User: The target is a DUF4177 domain-containing protein from Lewinellaceae, possibly just one domain of it: MNLKKYEYKIVEATRKGKWQSEIDVDANEDILIGLGLEGWELIQVSPHVQNNGLTAYLYYLKRELPPEDLV

The starting binder is a nanobody: QVQLVESGGGSVQAGGSLRLSCAASGRTSSINYMAWFRQAPGKERENVAVIKLSRDKTYYAESVKGRFTISRDNAKNTVYLQMNSLKPEDTAVYYCAAIVRKLGFTITASSADYWGQGTQVTVSS

Modelled complex:
Amino acid sequence: MNLKKYEYKIVEATRKGKWQSEIDVDANEDILIGLGLEGWELIQVSPHVQNNGLTAYLYYLKRELPPEDLV
Amino acid sequence: QVQLVESGGGSVQAGGSLRLSCAASGRTSSINYMAWFRQAPGKERENVAVIKLSRDKTYYAESVKGRFTISRDNAKNTVYLQMNSLKPEDTAVYYCAAIVRKLGFTITASSADYWGQGTQVTVSS
């Protein structure tokens, strides 16, 4: 029986600077378009308040693994 | 409102090159992205290359990076796909797509508002 298999990835949204919560919109678009070209599907975007008080945004993605050849 | 016509497909030996063209007509000023997709027999249509027209920013699938180049000619409303170092695995019907409004965060086949008819590319070993 061949079950569909998935892999998952979490990517932090790119901020305009190391010490800023503000999102770099163009850089994040570039990242997401690139991930989509590799078959990644965005499942969820979630905020995460870091220990230093800054908010990071996380992209949760999944991708179906390539089918294995049958023998 | 928008018509896309691909051309430039054909047969070539592995290692060869082809240049695909996609001529857009109609209300082309509303288009924000142009993309090339391909579909091999028995497989789902996959995105190969994207150009964001407002920034001339290009994006490529890893399988074609360094070998394919998407470009455009604004004066002629034409987008190109230069395909170099072709491999048998590149054999597919290639489709041009236009995206007026990106509805998600990624670009998939569902993102396309307009499609061309497709052009066959065959790479023999």
């Amino acid at each position: 029986m061949n079950l569909k298999k998935y892999e998952y990835k979490i990517v932090e949204a790119t901020r305009k600077g190391k010490w800023q919560s503000e999102i770099d919109v163009d850089a994040n678009e570039d990242i997401l378009i690139g991930l989509g070209l590799e078959g990644w599907e965005l499942i969820q975007v979630s905020p995460h308040v870091q220990n230093n008080g800054l908010t990071a945004y996380l992209y949760y993605l999944k991708r179906e693994l390539p089918p294995e050849d049958l023998v | 409102q928008v018509q896309l016509v691909e051309s430039g497909g054909g047969s070539v030996q592995a290692g060869g090159s082809l240049r695909l063209s996609c001529a857009a007509s109609g209300r082309t000023s509303s288009i924000n992205y142009m993309a090339w997709f391909r579909q091999a027999p028995g497989k789902e249509r996959e995105n190969v290359a994207v150009i964001k027209l407002s920034r001339d920013k290009t994006y490529y699938a890893e399988s074609v990076k360094g070998r394919f180049t998407i470009s455009r000619d604004n004066a002629k409303n034409t987008v190109y796909l230069q395909m170099n170092s072709l491999k048998p695995e590149d054999t597919a019907v290639y489709y041009c797509a236009a995206i007026v409004r990106k509805l998600g965060f990624t670009i998939t086949a569902s993102s396309a508002d307009y499609w061309g008819q497709g052009t066959q590319v065959t790479v023999s070993s």

Where do they meet?

Advisor: Mainly along a helical stretch of the target, where acidic Glu29 and Asp30 lie beside hydrophobic Leu32, Ile33 and Leu37. Numbering each chain sequentially, the binder meets the acids with Tyr33 in CDR1, Lys52, Arg55 and Tyr59 in CDR2, and Lys102 in CDR3. Its CDR3 residues Phe105, Thr106 and Ile107 cover hydrophobic surface. All structures and binding changes here are computed, not measured in a lab.

User: How does a binder with tyrosine 33 to lysine, arginine 55 to leucine and tyrosine 59 to phenylalanine compare with its parent, the best design so far?

Advisor: It is predicted to fall behind. The replacements remove Tyr33's hydroxyl, which bonds to target Glu29, Tyr59's, which bonds to target Asp30, and Arg55's salt bridges to both. No reliable pose emerges, and blame cannot be divided.

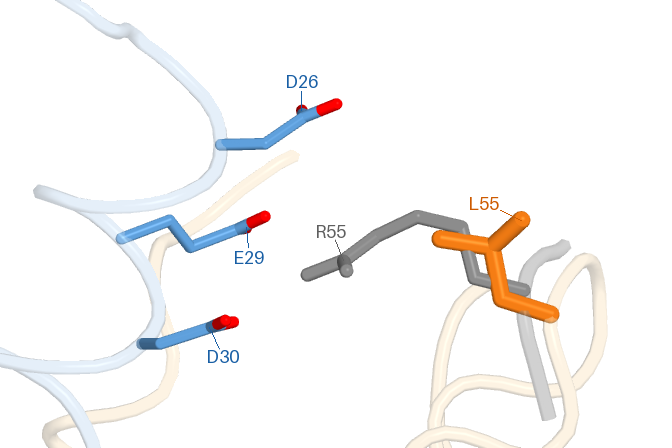
Arginine 55 to leucine, overlaid on the parent's pose, with the old side chain gray, the new one orange and target Asp26, Glu29 and Asp30 blue. Each close-up shows one of several predicted models, with close polar atoms joined by dashes; only those that persist from model to model count as bonds in the text.

User: Tighter or looser binding after tyrosine 33 to aspartate and isoleucine 107 to aspartate?

Advisor: Looser, by prediction, with the pose uncertain. One carboxylate would face target Glu29, and the other would replace hydrophobic packing against target Ile33. Either could be costly.

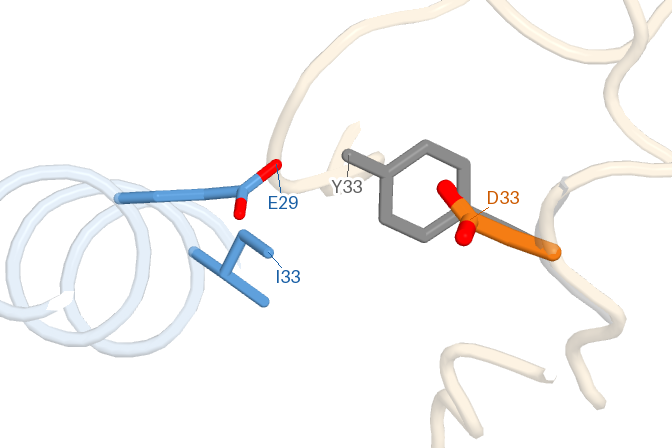
Tyrosine 33 to aspartate, overlaid on the parent's pose near target Glu29 and Ile33.

User: Are tyrosine 59 to glutamine and phenylalanine 105 to histidine favourable?

Advisor: Unfavourable, as modelled. Tyr59 lies against target Asp30 and Ile33, and Phe105 against target Leu32 and Leu42. More polar side chains may cover these surfaces poorly, though the mutant has no dependable pose to show it.

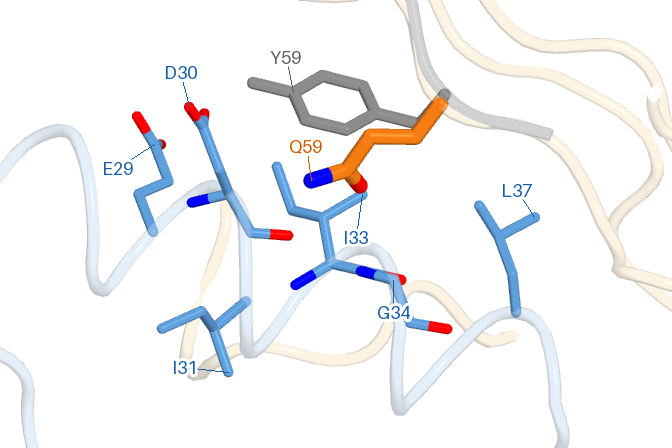
Tyrosine 59 to glutamine, overlaid on the parent's pose near target Asp30, Ile33 and Leu37.

User: I can only afford mutants that improve binding. Does tyrosine 59 to threonine qualify?

Advisor: It doesn't; predicted binding drops, and the pose is unresolved. This lone replacement shows that Tyr59 matters. Threonine keeps a hydroxyl but is probably too short to reach target Asp30 while covering target Ile33.

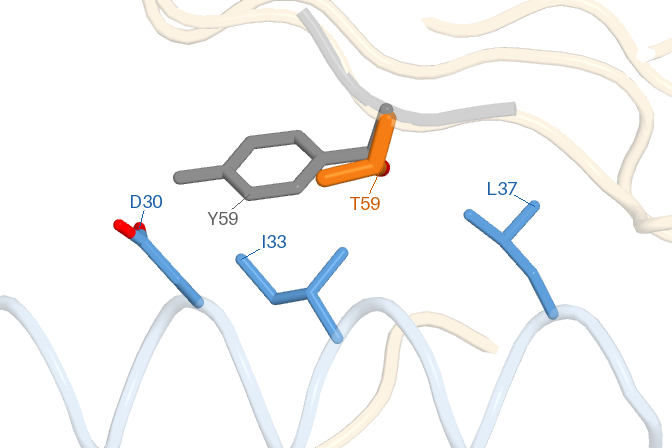
Tyrosine 59 to threonine, overlaid on the parent's pose near target Asp30, Ile33 and Leu37.

User: How does arginine 55 to serine stack up?

Advisor: Far ahead in predicted binding, so it becomes the parent. Arg55 packs against target Asp26 and forms salt bridges with Glu29 and Asp30, whereas serine makes no lasting contact. Binder Tyr33 now packs against target Glu29 and binder Val50 against target Leu37, while binder Phe105 and Ile107 lose some packing. Removing a bulky side chain may let the binder settle better, but the contacts don't fully explain the gain.

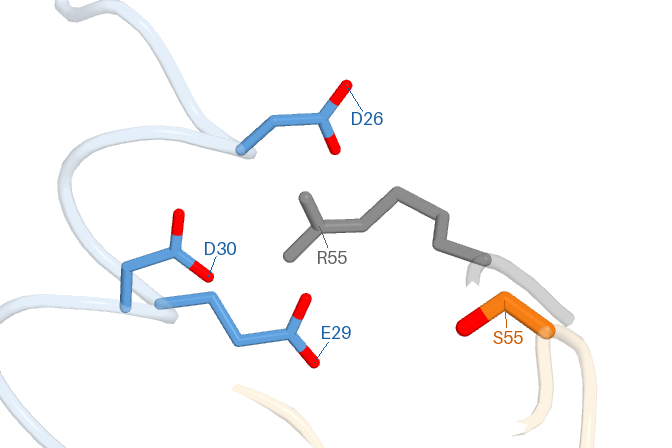
Arginine 55 to serine, near target Asp26, Glu29 and Asp30.

User: Tighter or looser with leucine 103 to methionine, phenylalanine 105 to tryptophan and threonine 106 to isoleucine?

Advisor: Looser, the prediction says. Trp105 rests more fully on target Leu32, but Met103 gives up leucine's contact with target Val25. Ile106 keeps target Leu32 while losing Gly36 and the hydrogen bonds that this parent's Thr106 makes to the backbone of target Trp40 and Leu42. Those bonds are a plausible, unproven cause.

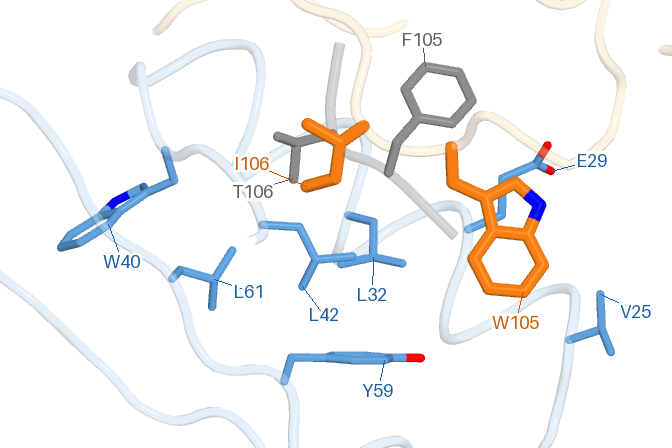
Threonine 106 to isoleucine and phenylalanine 105 to tryptophan, near target Leu32, Trp40 and Leu42.

User: Favourable or unfavourable: glycine 104 to leucine, threonine 108 to valine and serine 111 to threonine?

Advisor: Favourable in the model, and all three carry forward. Gly104 only grazes target Leu32 and Leu42, while leucine packs against Asn28 and Leu32. Val108 turns a glancing touch into packing on target Gly36 and Glu41. Position 111 has no persistent contact either way. Fuller surface coverage by CDR3 probably helps, though no replacement is isolated.

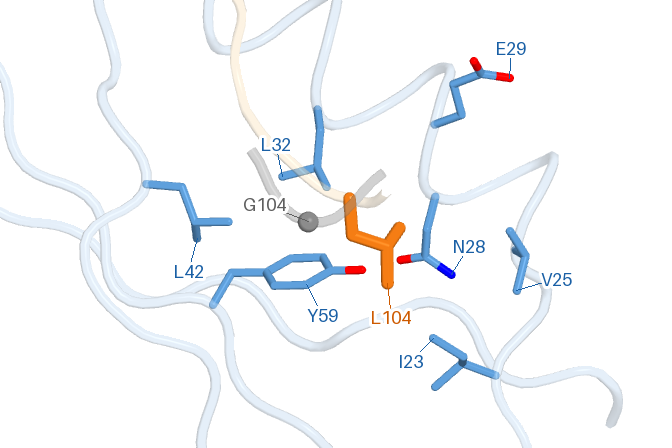
Glycine 104 to leucine, near target Val25, Asn28 and Leu32.

User: Do tyrosine 33 to histidine and tyrosine 59 to asparagine earn a place in my budget?

Advisor: They don't; computed binding falls sharply, leaving no trustworthy pose. The tyrosines hydrogen-bond to target Glu29 and Asp30 respectively, and both now lean on target Ile33. Shorter polar side chains probably cannot do both jobs.

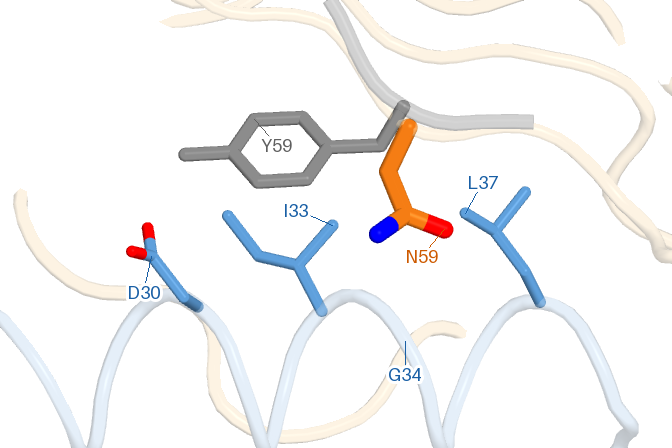
Tyrosine 59 to asparagine, overlaid on the parent's pose near target Asp30, Ile33 and Leu37.

User: Where do lysine 52 to asparagine and lysine 57 to asparagine leave the binder?

Advisor: Far behind the parent in predicted binding, with no settled pose. In the parent, Lys52 forms a salt bridge with target Glu29, and Lys57 with target Asp30. Asparagine lacks the charge and reach, which suggests that at least one of these pairings is important.

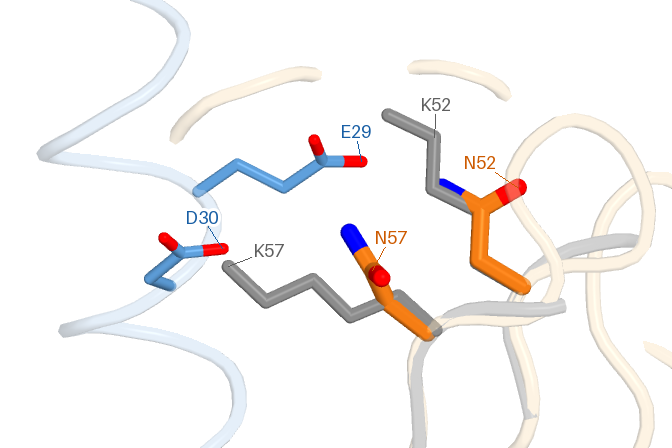
Lysines 52 and 57 to asparagine, overlaid on the parent's pose near target Glu29 and Asp30.

User: Tighter or looser after arginine 101 to serine and phenylalanine 105 to isoleucine?

Advisor: Tighter, as predicted, making this the new parent. Position 101 holds no steady contact before or after. Ile105 brushes target Leu32 and Leu42 as phenylalanine does, and also Ile33. Binder Thr106 gains packing on target Leu42, while framework Ala61 and Glu62 let go of target Leu37 and Glu38. CDR3 may sit better, but the contacts offer no clear cause.

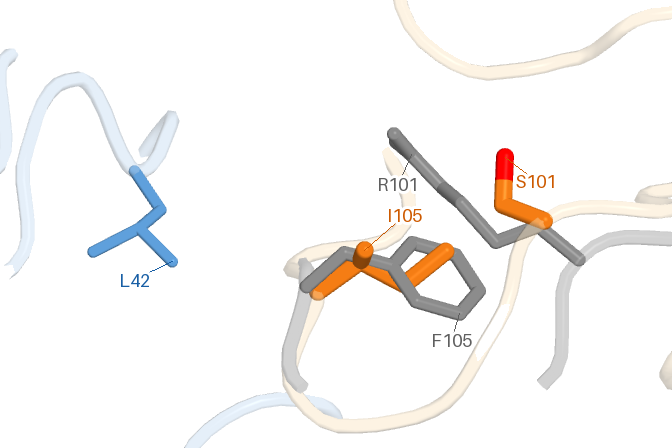
Phenylalanine 105 to isoleucine and arginine 101 to serine, with target Leu42.

User: Is valine 50 to arginine favourable?

Advisor: It is predicted to be strongly unfavourable, and no convincing pose forms. Val50, in CDR2, nestles against target Ile33 and Leu37. A long, charged side chain probably crowds this hydrophobic spot, however acidic the surface nearby.

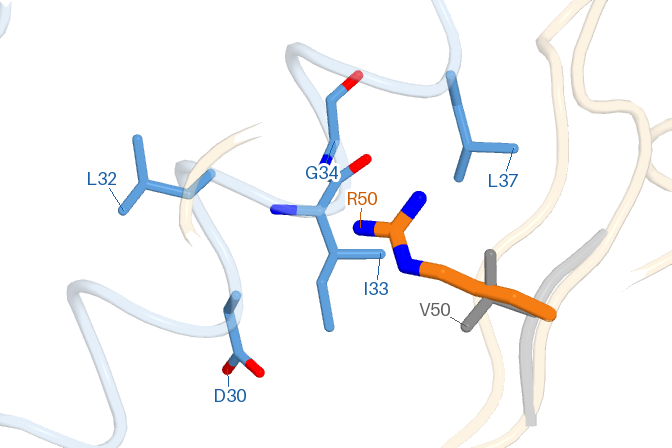
Valine 50 to arginine, overlaid on the parent's pose near target Asp30, Ile33 and Leu37.

User: Would tyrosine 59 to arginine with leucine 104 to valine be worth paying for?

Advisor: No; modelled binding goes down steeply, and the pose is in doubt. Arginine could in principle pair with target Asp30, but removes the ring lying on target Ile33. Valine shortens the side chain reaching target Asn28 and Leu32. Either might be responsible.

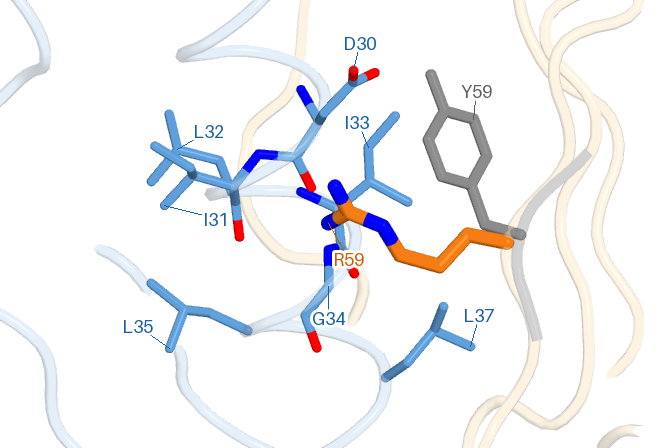
Tyrosine 59 to arginine, overlaid on the parent's pose near target Asp30, Ile33 and Leu37.

User: How do tyrosine 33 to lysine, tyrosine 59 to phenylalanine and threonine 106 to tyrosine compare with the parent?

Advisor: Far behind it, by prediction. Lys33 keeps its packing and trades a hydrogen bond for a salt bridge with target Glu29. Phe59 still packs but cannot hydrogen-bond to target Asp30. Tyr106 loses all of threonine's hold on target Leu32, Gly36, Trp40 and Leu42, including the bonds to the backbone. That is the most conspicuous loss, and the ring may not fit, but the other replacements could contribute.

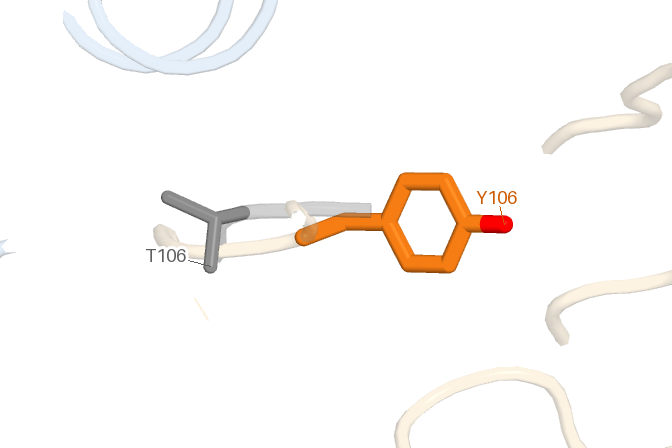
Threonine 106 to tyrosine, with the parent overlaid on the mutant's pose and no target residue close enough to draw.

User: Does serine 110 to asparagine tighten or loosen binding?

Advisor: It is expected to loosen it greatly, and the pose becomes unreliable. Ser110, in CDR3, hydrogen-bonds to target Glu41. Asparagine can also donate hydrogen bonds, so its larger size or different geometry is the likely problem.

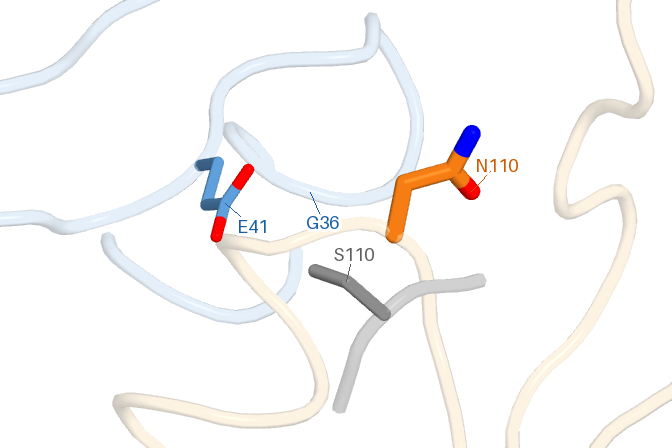
Serine 110 to asparagine, overlaid on the parent's pose near target Gly36 and Glu41.

User: Favourable or not: tyrosine 33 to asparagine, lysine 57 to histidine and leucine 104 to glutamine?

Advisor: Very unfavourable in the prediction, with no credible pose. The mutant gives up the ring against target Glu29 and Ile33, the dependable positive charge beside target Asp30, and a nonpolar partner for target Leu32. Their separate costs are unknown.

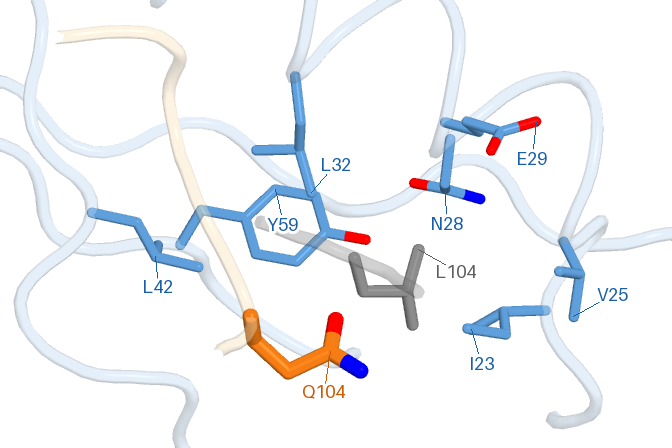
Leucine 104 to glutamine, overlaid on the parent's pose near target Val25, Asn28 and Leu32.

User: Does tyrosine 33 to isoleucine qualify for my budget?

Advisor: It doesn't; predicted binding declines. Tyrosine's hydrogen bond to target Glu29 and its packing on Glu29 and Ile33 disappear, and isoleucine finds no stable contact. Binder Lys52 shifts its packing from target Glu29 to Ile33, which binder Ile107 also contacts. Hydrophobicity alone apparently cannot replace tyrosine's reach and hydroxyl.

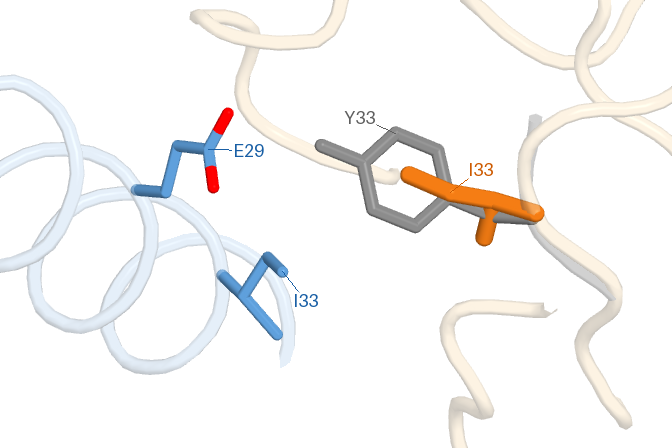
Tyrosine 33 to isoleucine, near target Glu29 and Ile33.

User: How do serine 29 to aspartate and isoleucine 105 to arginine stack up?

Advisor: Roughly level in predicted binding, so the parent stays. Binder position 29, in CDR1, makes no sustained contact either way, and Arg105 skims target Leu32 and Leu42 much as isoleucine does. Binder Leu104 loses its packing while framework contacts with target Leu37 and Glu38 return, perhaps offsetting the loss.

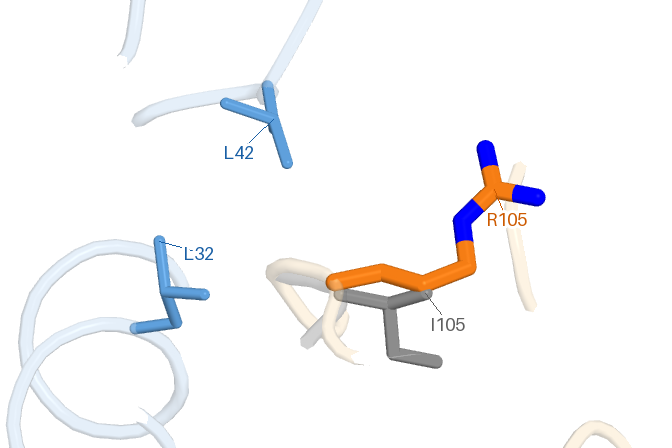
Isoleucine 105 to arginine, near target Leu32 and Leu42.

User: Which design is best overall?

Advisor: The one carrying Ser55, Ser101, Leu104, Ile105, Val108 and Thr111: QVQLVESGGGSVQAGGSLRLSCAASGRTSSINYMAWFRQAPGKERENVAVIKLSSDKTYYAESVKGRFTISRDNAKNTVYLQMNSLKPEDTAVYYCAAIVSKLLITIVASTADYWGQGTQVTVSS

It is predicted to bind far better than the start, though the modelled interface is only moderately certain.

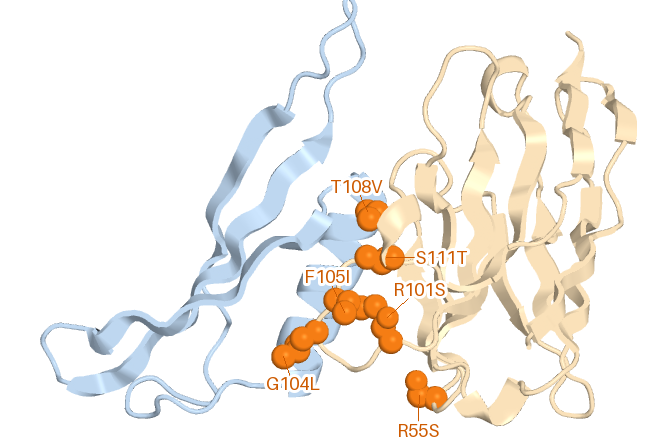
The final complex, with the target pale blue, the binder pale orange and side chains that differ from the start as orange spheres.

User: What does this target want from a binder?

Advisor: The predictions favour binder tyrosines at 33 and 59, hydrogen-bonding to target Glu29 and Asp30 while covering Ile33, and a compact hydrophobic Val50 against target Ile33 and Leu37. Lysines at 52 and 57 appear to suit the acids, but more salt bridges are not automatically better: serine far outperforms arginine at 55.

In CDR3, they favour a small Ser110 beside target Glu41. With less certainty, since these positions only change alongside others, they favour Thr106 against the backbone of target Trp40 and Leu42, flanked by nonpolar Leu104 and Val108. Position 105 looks more forgiving.

They argue against shortening either tyrosine, putting arginine at 50, removing both lysines, or enlarging the side chains at 106 and 110.